# Side-chain swaps in a nanobody against the UPF0235 protein DFP90_10810

The target was DFP90_10810, a UPF0235 family protein from Alphaproteobacteria, although the sequence used may be just one domain of it. The site lay along its C-terminal helix and the neighbouring strands, next to the N-terminus. The binder was a nanobody, with three variable loops (CDR1, CDR2 and CDR3) on a fixed framework.

Target sequence: MPVKPVCDGIHLFLRVTPKASANRLRSVELDGAGQARLKIQVTAPPEGGKANAAVIKLLSKALGIGKTSLRVVSGQTDRHKMLHIAGEPAEREKLIRDLLRENHV

Starting nanobody: QVKLEESGGGLVQAGGSLRLSCAASGSTSSIYAMGWFRQAPGKEREFVADISVSLGFTYYADSVKGRFTIYRDNYKNTVYLQMNSLKPEDTAVYYCNALVYGELGPYWGQGTQVTVSS

Co-folded model of the target and the binder:
Amino acid sequence: MPVKPVCDGIHLFLRVTPKASANRLRSVELDGAGQARLKIQVTAPPEGGKANAAVIKLLSKALGIGKTSLRVVSGQTDRHKMLHIAGEPAEREKLIRDLLRENHV
Amino acid sequence: QVKLEESGGGLVQAGGSLRLSCAASGSTSSIYAMGWFRQAPGKEREFVADISVSLGFTYYADSVKGRFTIYRDNYKNTVYLQMNSLKPEDTAVYYCNALVYGELGPYWGQGTQVTVSS
Repeated sequence: MPVKPVCDGIHLFLRVTPKASANRLRSVELDGAGQARLKIQVTAPPEGGKANAAVIKLLSKALGIGKTSLRVVSGQTDRHKMLHIAGEPAEREKLIRDLLRENHV
Repeated sequence: QVKLEESGGGLVQAGGSLRLSCAASGSTSSIYAMGWFRQAPGKEREFVADISVSLGFTYYADSVKGRFTIYRDNYKNTVYLQMNSLKPEDTAVYYCNALVYGELGPYWGQGTQVTVSS
């Protein structure tokens, strides 16, 4: 699972592809270290935090939560990112588990 | 591709137990989680429980914690839902689900009816 509960929310593990043809949630894959990551593509370029802002916007819409609940906490300039999603950990984890059961094609 | 086949549904009295089974077949080596959702008439489908394949970590909806147990046969691509202390509110169609690495959406079973009478 690309999600882990923490004391004040969850961590969500991502692989981000900038400069894609569309903003989309993609599949879950294992990285080389065995960490499951949700692949996300965004049209925004990687520069100046633009890709990070687009990722937050896409996930805010998909999860039905405010953008201020999401922040990048590692991998600011890396395709492998970790987000913190603030809120009740059990409730936020359920949102991700529900999201993974949607068809993203 | 993955095919899911549920079984074990039926009619049971309140306080009773049932065990649901879900067998996965096909290209099963990349399944990373299996789980159960349920849908009662007139309600949205809701999460019940899932289990990670590699580490066996389980997660439960609050409404079923302590009553339901999800577990997996490590030699078979089969997941079970042991449902104890059943209540009329547990009446629903129960759907098995599988998440697969590299796939854009989940696989769903056909559903199995669980009916709990008072």

Nothing here was measured at the bench: every structure and every outcome was computed. Residues are numbered sequentially along each chain, not by an antibody scheme. Every swap was made in the nanobody, and each design was built on and compared with the current lead, initially the starting sequence.

## Design 1: Leu99→Phe

Leu99→Phe made a far poorer predicted binder. This CDR3 leucine had rested against Leu100 and Arg101 of the target helix, and with phenylalanine the nanobody could not be placed reliably. Both side chains are hydrophobic, so the likely trouble was shape: a broad, rigid ring may not fit where a branched chain did.

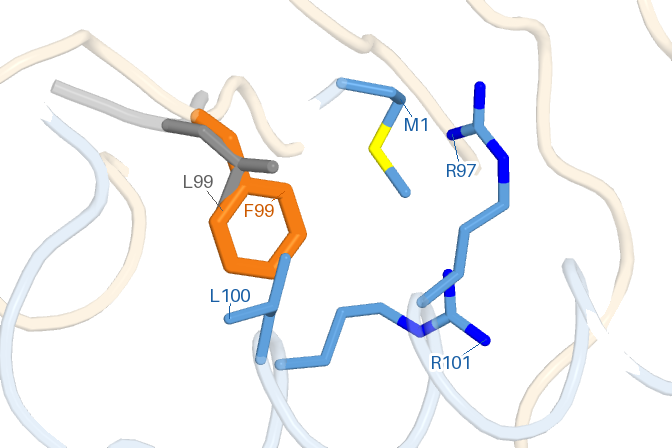
Leu99→Phe beside target Met1, Arg97, Leu100 and Arg101, with the old side chain gray, the new one orange and the target's residues blue. Throughout, dashed lines are the polar contacts of just the one model drawn; the text follows the consensus of the predictions, so the two can differ.

## Design 2: Ser54→Asp

With Ser54→Asp, the nanobody was neither a better nor a poorer predicted binder. The CDR2 serine had no consistent partner, and the aspartate only grazed target Met1, apparently too loosely to matter. Binder Leu104 also gained packing against target His104. The swap was not kept.

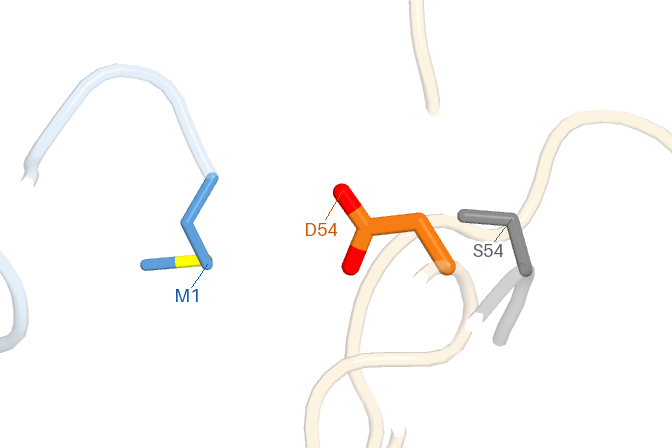
Ser54→Asp near target Met1.

## Design 3: Leu104→Pro

Leu104→Pro gave a much poorer predicted binder. The CDR3 leucine had lain against target Arg26 and Ser27 and shared a backbone hydrogen bond with target His104. Proline only brushed Ser27, Glu102 and His104, and binder Trp108 lost touch with target Arg101. Proline reaches less far, has no amide hydrogen to donate and restricts the backbone, any of which could have hurt.

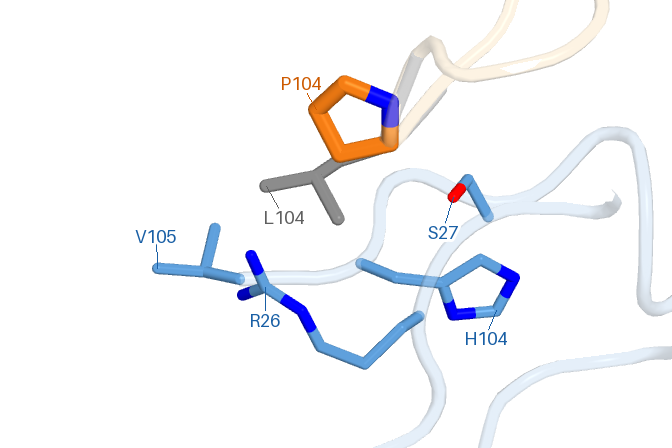
Leu104→Pro with target Arg26, Ser27, His104 and Val105.

## Design 4: Tyr32→Arg

The Tyr32→Arg design was a far poorer predicted binder. In CDR1, the tyrosine had covered target Met1 and Val28, while arginine left the complex without a convincing arrangement. A flexible, charged side chain was probably a bad substitute for a ring on this nonpolar patch.

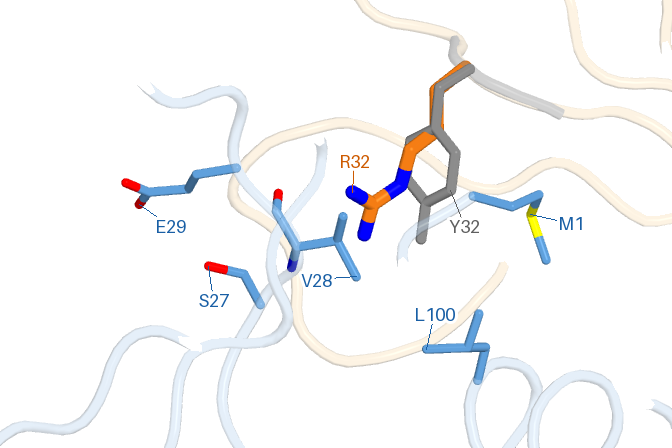
Tyr32→Arg, laid onto the earlier pose, with target Met1, Ser27, Val28, Glu29 and Leu100.

## Design 5: Ser52→Gly, Leu55→Phe and Tyr59→Trp

Together, Ser52→Gly, Leu55→Phe and Tyr59→Trp produced a better predicted binder, which became the current lead. Neither Ser52 nor Leu55 had held a steady contact. Now Gly52 skimmed target Glu93 and Arg97, and Phe55 settled against target Lys4 and Pro5. Tyr59 had hydrogen-bonded to the backbone of target Ala90 and leaned on Glu93 and Arg97; tryptophan instead lay against Glu91 and Lys94.

Elsewhere, binder Tyr32, Ala33 and Phe47 picked up target Leu100, Arg97 and Lys94, respectively. Binder Asn97 and Trp108 stopped packing on target Arg101, and binder Tyr101 left target Glu29. Larger rings in CDR2 plausibly buried more surface, but no single swap can be given the credit.

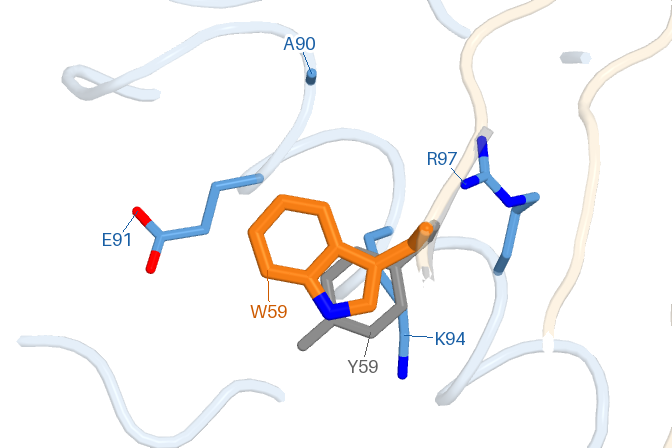
Tyr59→Trp with target Ala90, Glu91, Lys94 and Arg97, the old binder laid onto the new pose.

## Design 6: Phe57→Ser

Phe57→Ser left a far poorer predicted binder. This CDR2 ring had spanned target Pro5, Ala90 and Glu93, linking the N-terminal strand to the helix, whereas serine held on to nothing. The contacts just gained by binder Tyr32, Ala33 and Phe47 also disappeared. Binder Trp59 found a hydrogen bond to target Glu93 and binder Tyr101 regained target Glu29, but neither seemed to make up for the missing ring.

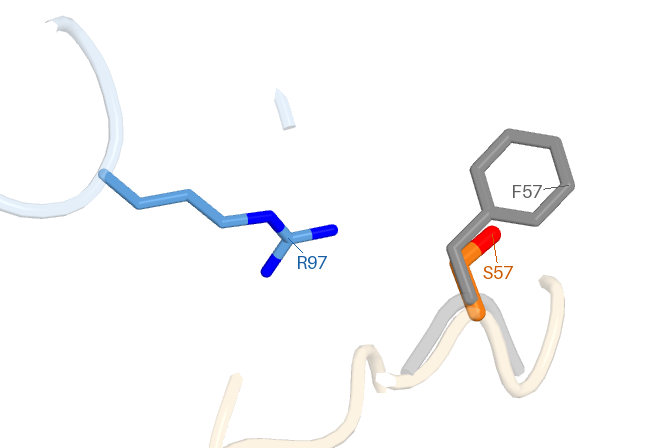
Phe57→Ser near target Arg97, the old binder laid onto the new pose.

## Design 7: Tyr32→Arg

Tried on the current lead, Tyr32→Arg again yielded a much poorer predicted binder. The tyrosine by now touched target Leu100 as well as Met1 and Val28, and arginine once more gave no dependable pose. The same result in two backgrounds strengthened the inference that this hydrophobic cluster disfavors a charge.

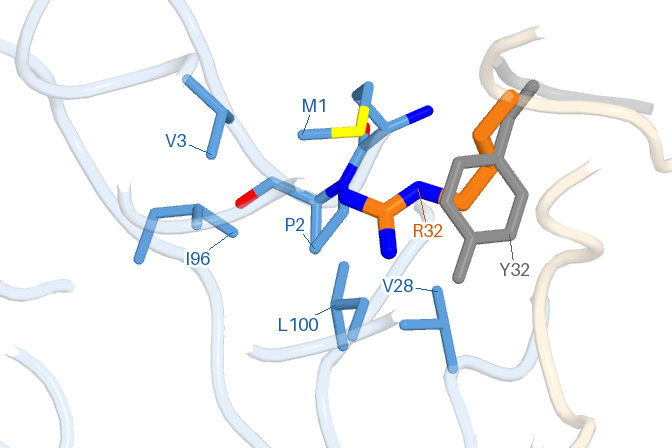
Tyr32→Arg, laid onto the earlier pose, among target Met1, Pro2, Val3, Val28, Ile96 and Leu100.

## Design 8: Asn97→Asp

Asn97→Asp made a better predicted binder and was carried forward. The CDR3 asparagine had hydrogen-bonded to target Arg101; aspartate packed against the same arginine and formed a salt bridge with it. The two side chains are almost identical in size, so the gain most likely came from adding a complementary charge to an existing pairing.

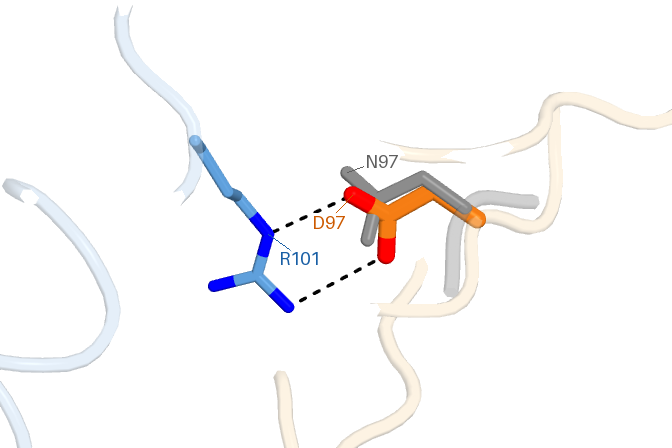
Asn97→Asp facing target Arg101.

## Design 9: Asp50→Gln

A far poorer predicted binder resulted from Asp50→Gln. This CDR2 aspartate had sat against target Lys94, Arg97 and Arg101, forming salt bridges with both arginines despite the like charge of target Asp98 nearby. Glutamine kept only packing on Arg97 and a hydrogen bond to Arg101. The nanobody shifted, gaining some contacts but losing those of its Tyr32, Phe47 and Phe55 with target Leu100, Lys94 and Lys4. A neutral amide apparently could not stand in for the charge.

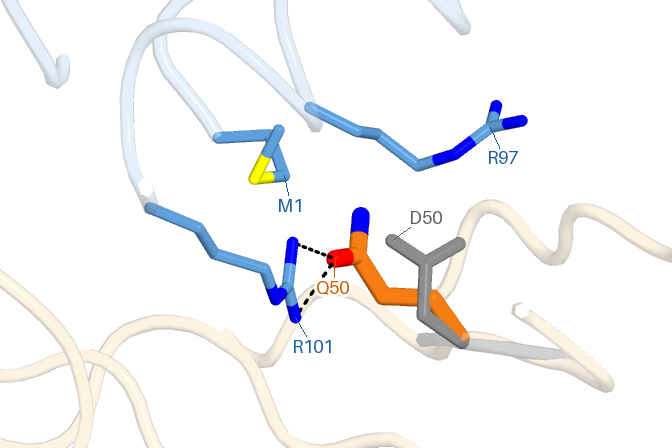
Asp50→Gln with target Met1, Arg97 and Arg101, the old binder laid onto the new pose.

## Design 10: Asp50→Leu

Asp50→Leu was likewise a far poorer predicted binder, and this time no credible pose emerged. Leucine is branched like aspartate but can offer the target's arginines neither a salt bridge nor a side-chain hydrogen bond. With glutamine, it pointed to a need for negative charge here.

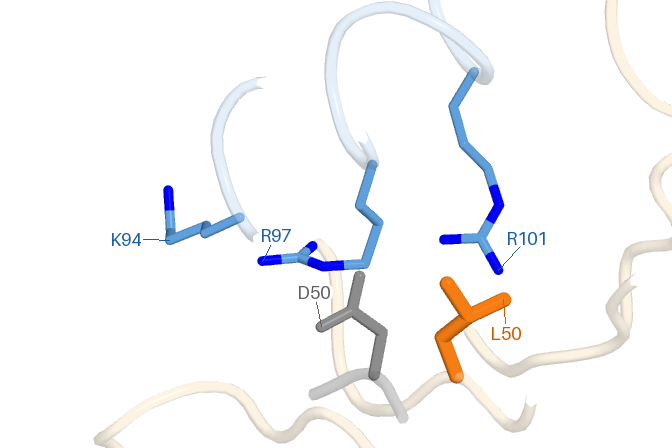
Asp50→Leu beside target Lys94, Arg97 and Arg101.

## Design 11: Ser54→Asp

On its second outing, Ser54→Asp gave a better predicted binder and joined the current lead. Serine had been just within reach of target Met1, and aspartate now hydrogen-bonded to that residue's backbone. The same swap had made no difference in the starting nanobody. The intervening changes, including those at neighbouring positions 52 and 55, may have positioned the loop so that the carboxylate could be used.

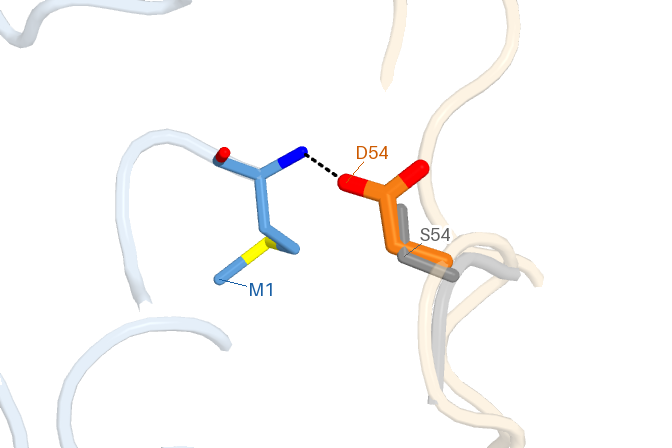
Ser54→Asp next to target Met1.

## Design 12: Leu99→Asp

Leu99→Asp turned the current lead into a much poorer predicted binder. Where leucine had packed against target Leu100 and Arg101, aspartate gave no trustworthy complex. A nearby arginine was evidently not reason enough to add an acid, probably because this position faced nonpolar surface, where burying a carboxylate is costly.

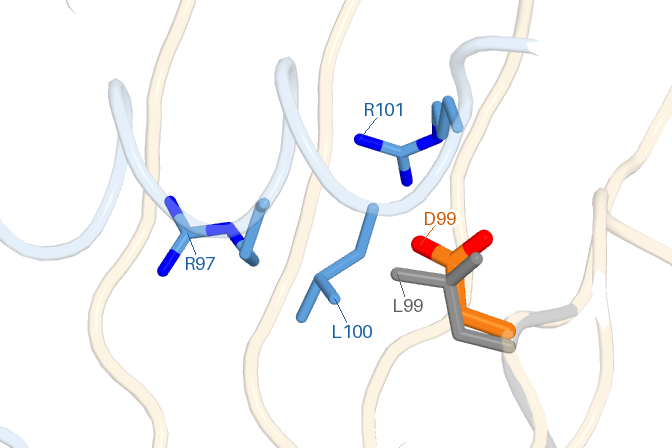
Leu99→Asp, laid onto the earlier pose, with target Arg97, Leu100 and Arg101.

## Design 13: Leu99→Ala

Leu99→Ala was a poorer predicted binder, though the drop was smaller than with phenylalanine or aspartate. Alanine lost target Leu100 and scarcely reached Arg101. The pose moved: binder Tyr32 left target Val28 for Arg97 and the Arg101 backbone, while binder Asp50 gained a salt bridge to target Lys94 but lost packing on Arg97. Taken together, the three swaps suggested that underfilling this space cost less than crowding or charging it.

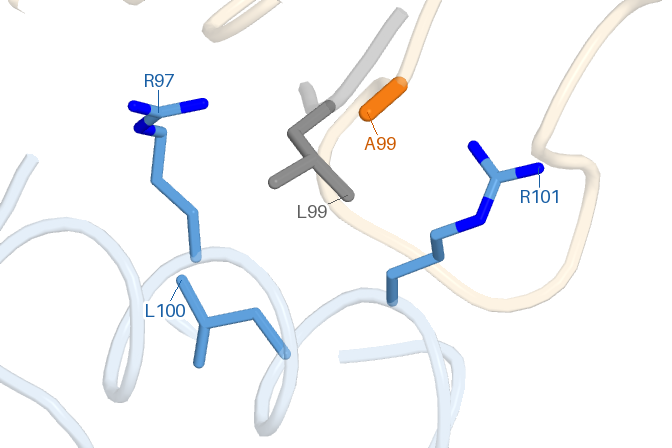
Leu99→Ala with target Arg97, Leu100 and Arg101.

## Design 14: Phe57→Ser, Trp59→Tyr and Leu104→Ile

Combining Phe57→Ser, Trp59→Tyr and Leu104→Ile made a far poorer predicted binder. Ser57 gave up the ring's contacts with target Pro5, Pro89, Ala90 and Glu93 and merely grazed Arg97. Tyr59 recovered the hydrogen bond to the target Ala90 backbone and traded Glu91 for Arg97. Ile104 kept target Arg26 and Ser27 and added Asn103 and His104. Phe57→Ser had been very damaging alone and was the likeliest cause, leaving the effects of the other two swaps unknown.

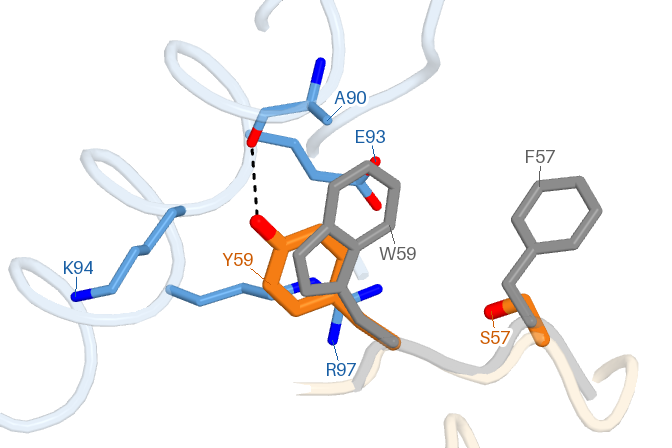
Trp59→Tyr and Phe57→Ser with target Ala90, Glu93, Lys94 and Arg97, the old binder laid onto the new pose.

## Design 15: Phe57→Asn, Tyr101→Asp and Gly102→Phe

The design carrying Phe57→Asn, Tyr101→Asp and Gly102→Phe was a far poorer predicted binder, with no reliable placement on the target. Besides the Phe57 ring, it removed binder Tyr101, which had covered target Val28, Leu30 and Ala36 and hydrogen-bonded to the Met1 backbone. It also put bulk at Gly102, whose backbone had paired with that of target Val28. Any of the three could have been responsible.

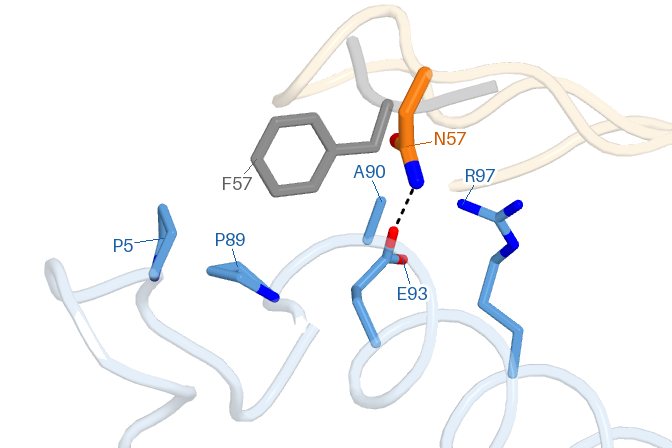
Phe57→Asn with target Pro5, Pro89, Ala90, Glu93 and Arg97.

## Design 16: Asp50→Thr, Asp54→Gly and Gly102→Arg

Asp50→Thr, Asp54→Gly and Gly102→Arg together also gave a much poorer predicted binder, whose pose was uncertain. The swaps removed the acid that bridged target Arg97 and Arg101, removed the side chain bonded to target Met1, and placed a long cation where glycine had met target Val28. Earlier results made the loss of Asp50 a sufficient explanation, but the other two may have contributed.

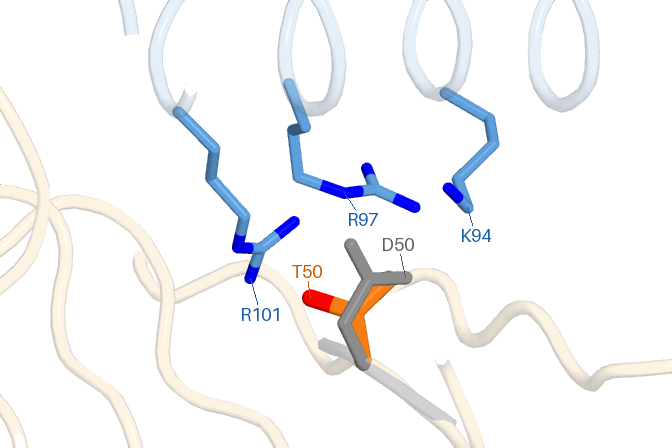
Asp50→Thr, laid onto the earlier pose, with target Lys94, Arg97 and Arg101.

## Design 17: Met34→Leu

Met34→Leu left an essentially unchanged predicted binder and was not adopted. At this CDR1 position both residues made only glancing contact with target Arg101, so exchanging one hydrophobic side chain for another probably mattered little to the interface.

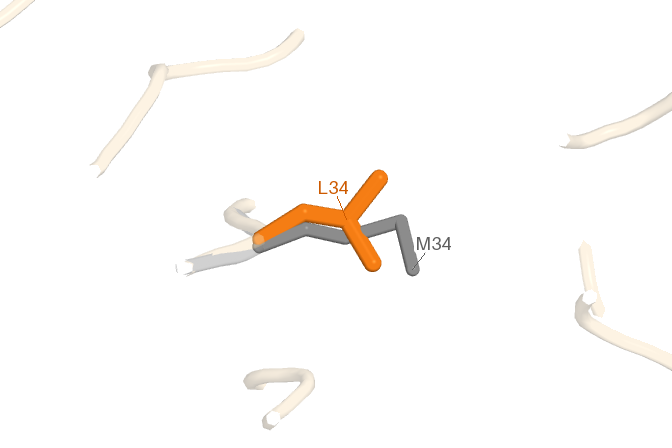
Met34→Leu, with no target residue close enough to be drawn.

## The best design

Design 11 was the best overall, carrying Ser52→Gly, Ser54→Asp, Leu55→Phe, Tyr59→Trp and Asn97→Asp. It was a far better predicted binder than the starting nanobody, and its interface was modelled with confidence.

Final nanobody: QVKLEESGGGLVQAGGSLRLSCAASGSTSSIYAMGWFRQAPGKEREFVADIGVDFGFTWYADSVKGRFTIYRDNYKNTVYLQMNSLKPEDTAVYYCDALVYGELGPYWGQGTQVTVSS

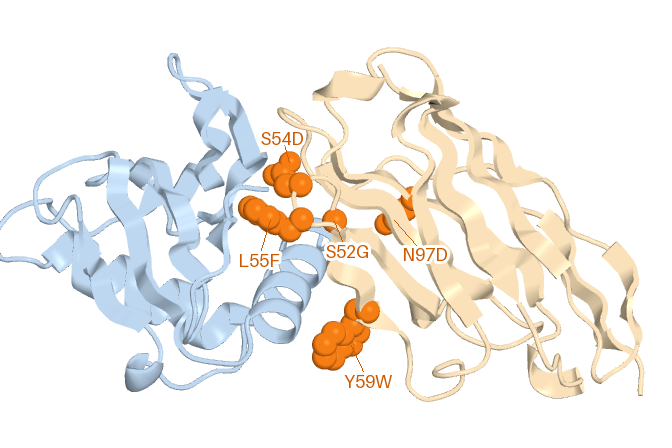
The whole final complex, with the target pale blue, the binder pale orange and the side chains that differ from the start as orange spheres.

## What this target wants from a binder

The predictions favored acids facing the target's basic helix: binder Asp50 between target Arg97 and Arg101, and binder Asp97 against Arg101. A third, Asp54, helped in the later background, where it could bond to the backbone of target Met1.

Around those charges, they favored well-fitted hydrophobic side chains. Binder Leu99 suited target Leu100 and Arg101, Tyr32 covered target Met1, Val28 and Leu100, and Phe57 joined target Pro5 to the start of the helix. Phe55 and Trp59 extended that aromatic surface, although their benefit was seen only as a group with Gly52. In CDR3, binder Tyr101, Gly102 and Leu104 lined the target strand from Arg26 to Leu30, but the first two were never changed alone.

The predictions argued against neutralizing binder position 50, putting arginine at 32 or proline at 104, replacing the ring at 57 with a small polar residue, and making 99 bulkier, smaller or charged.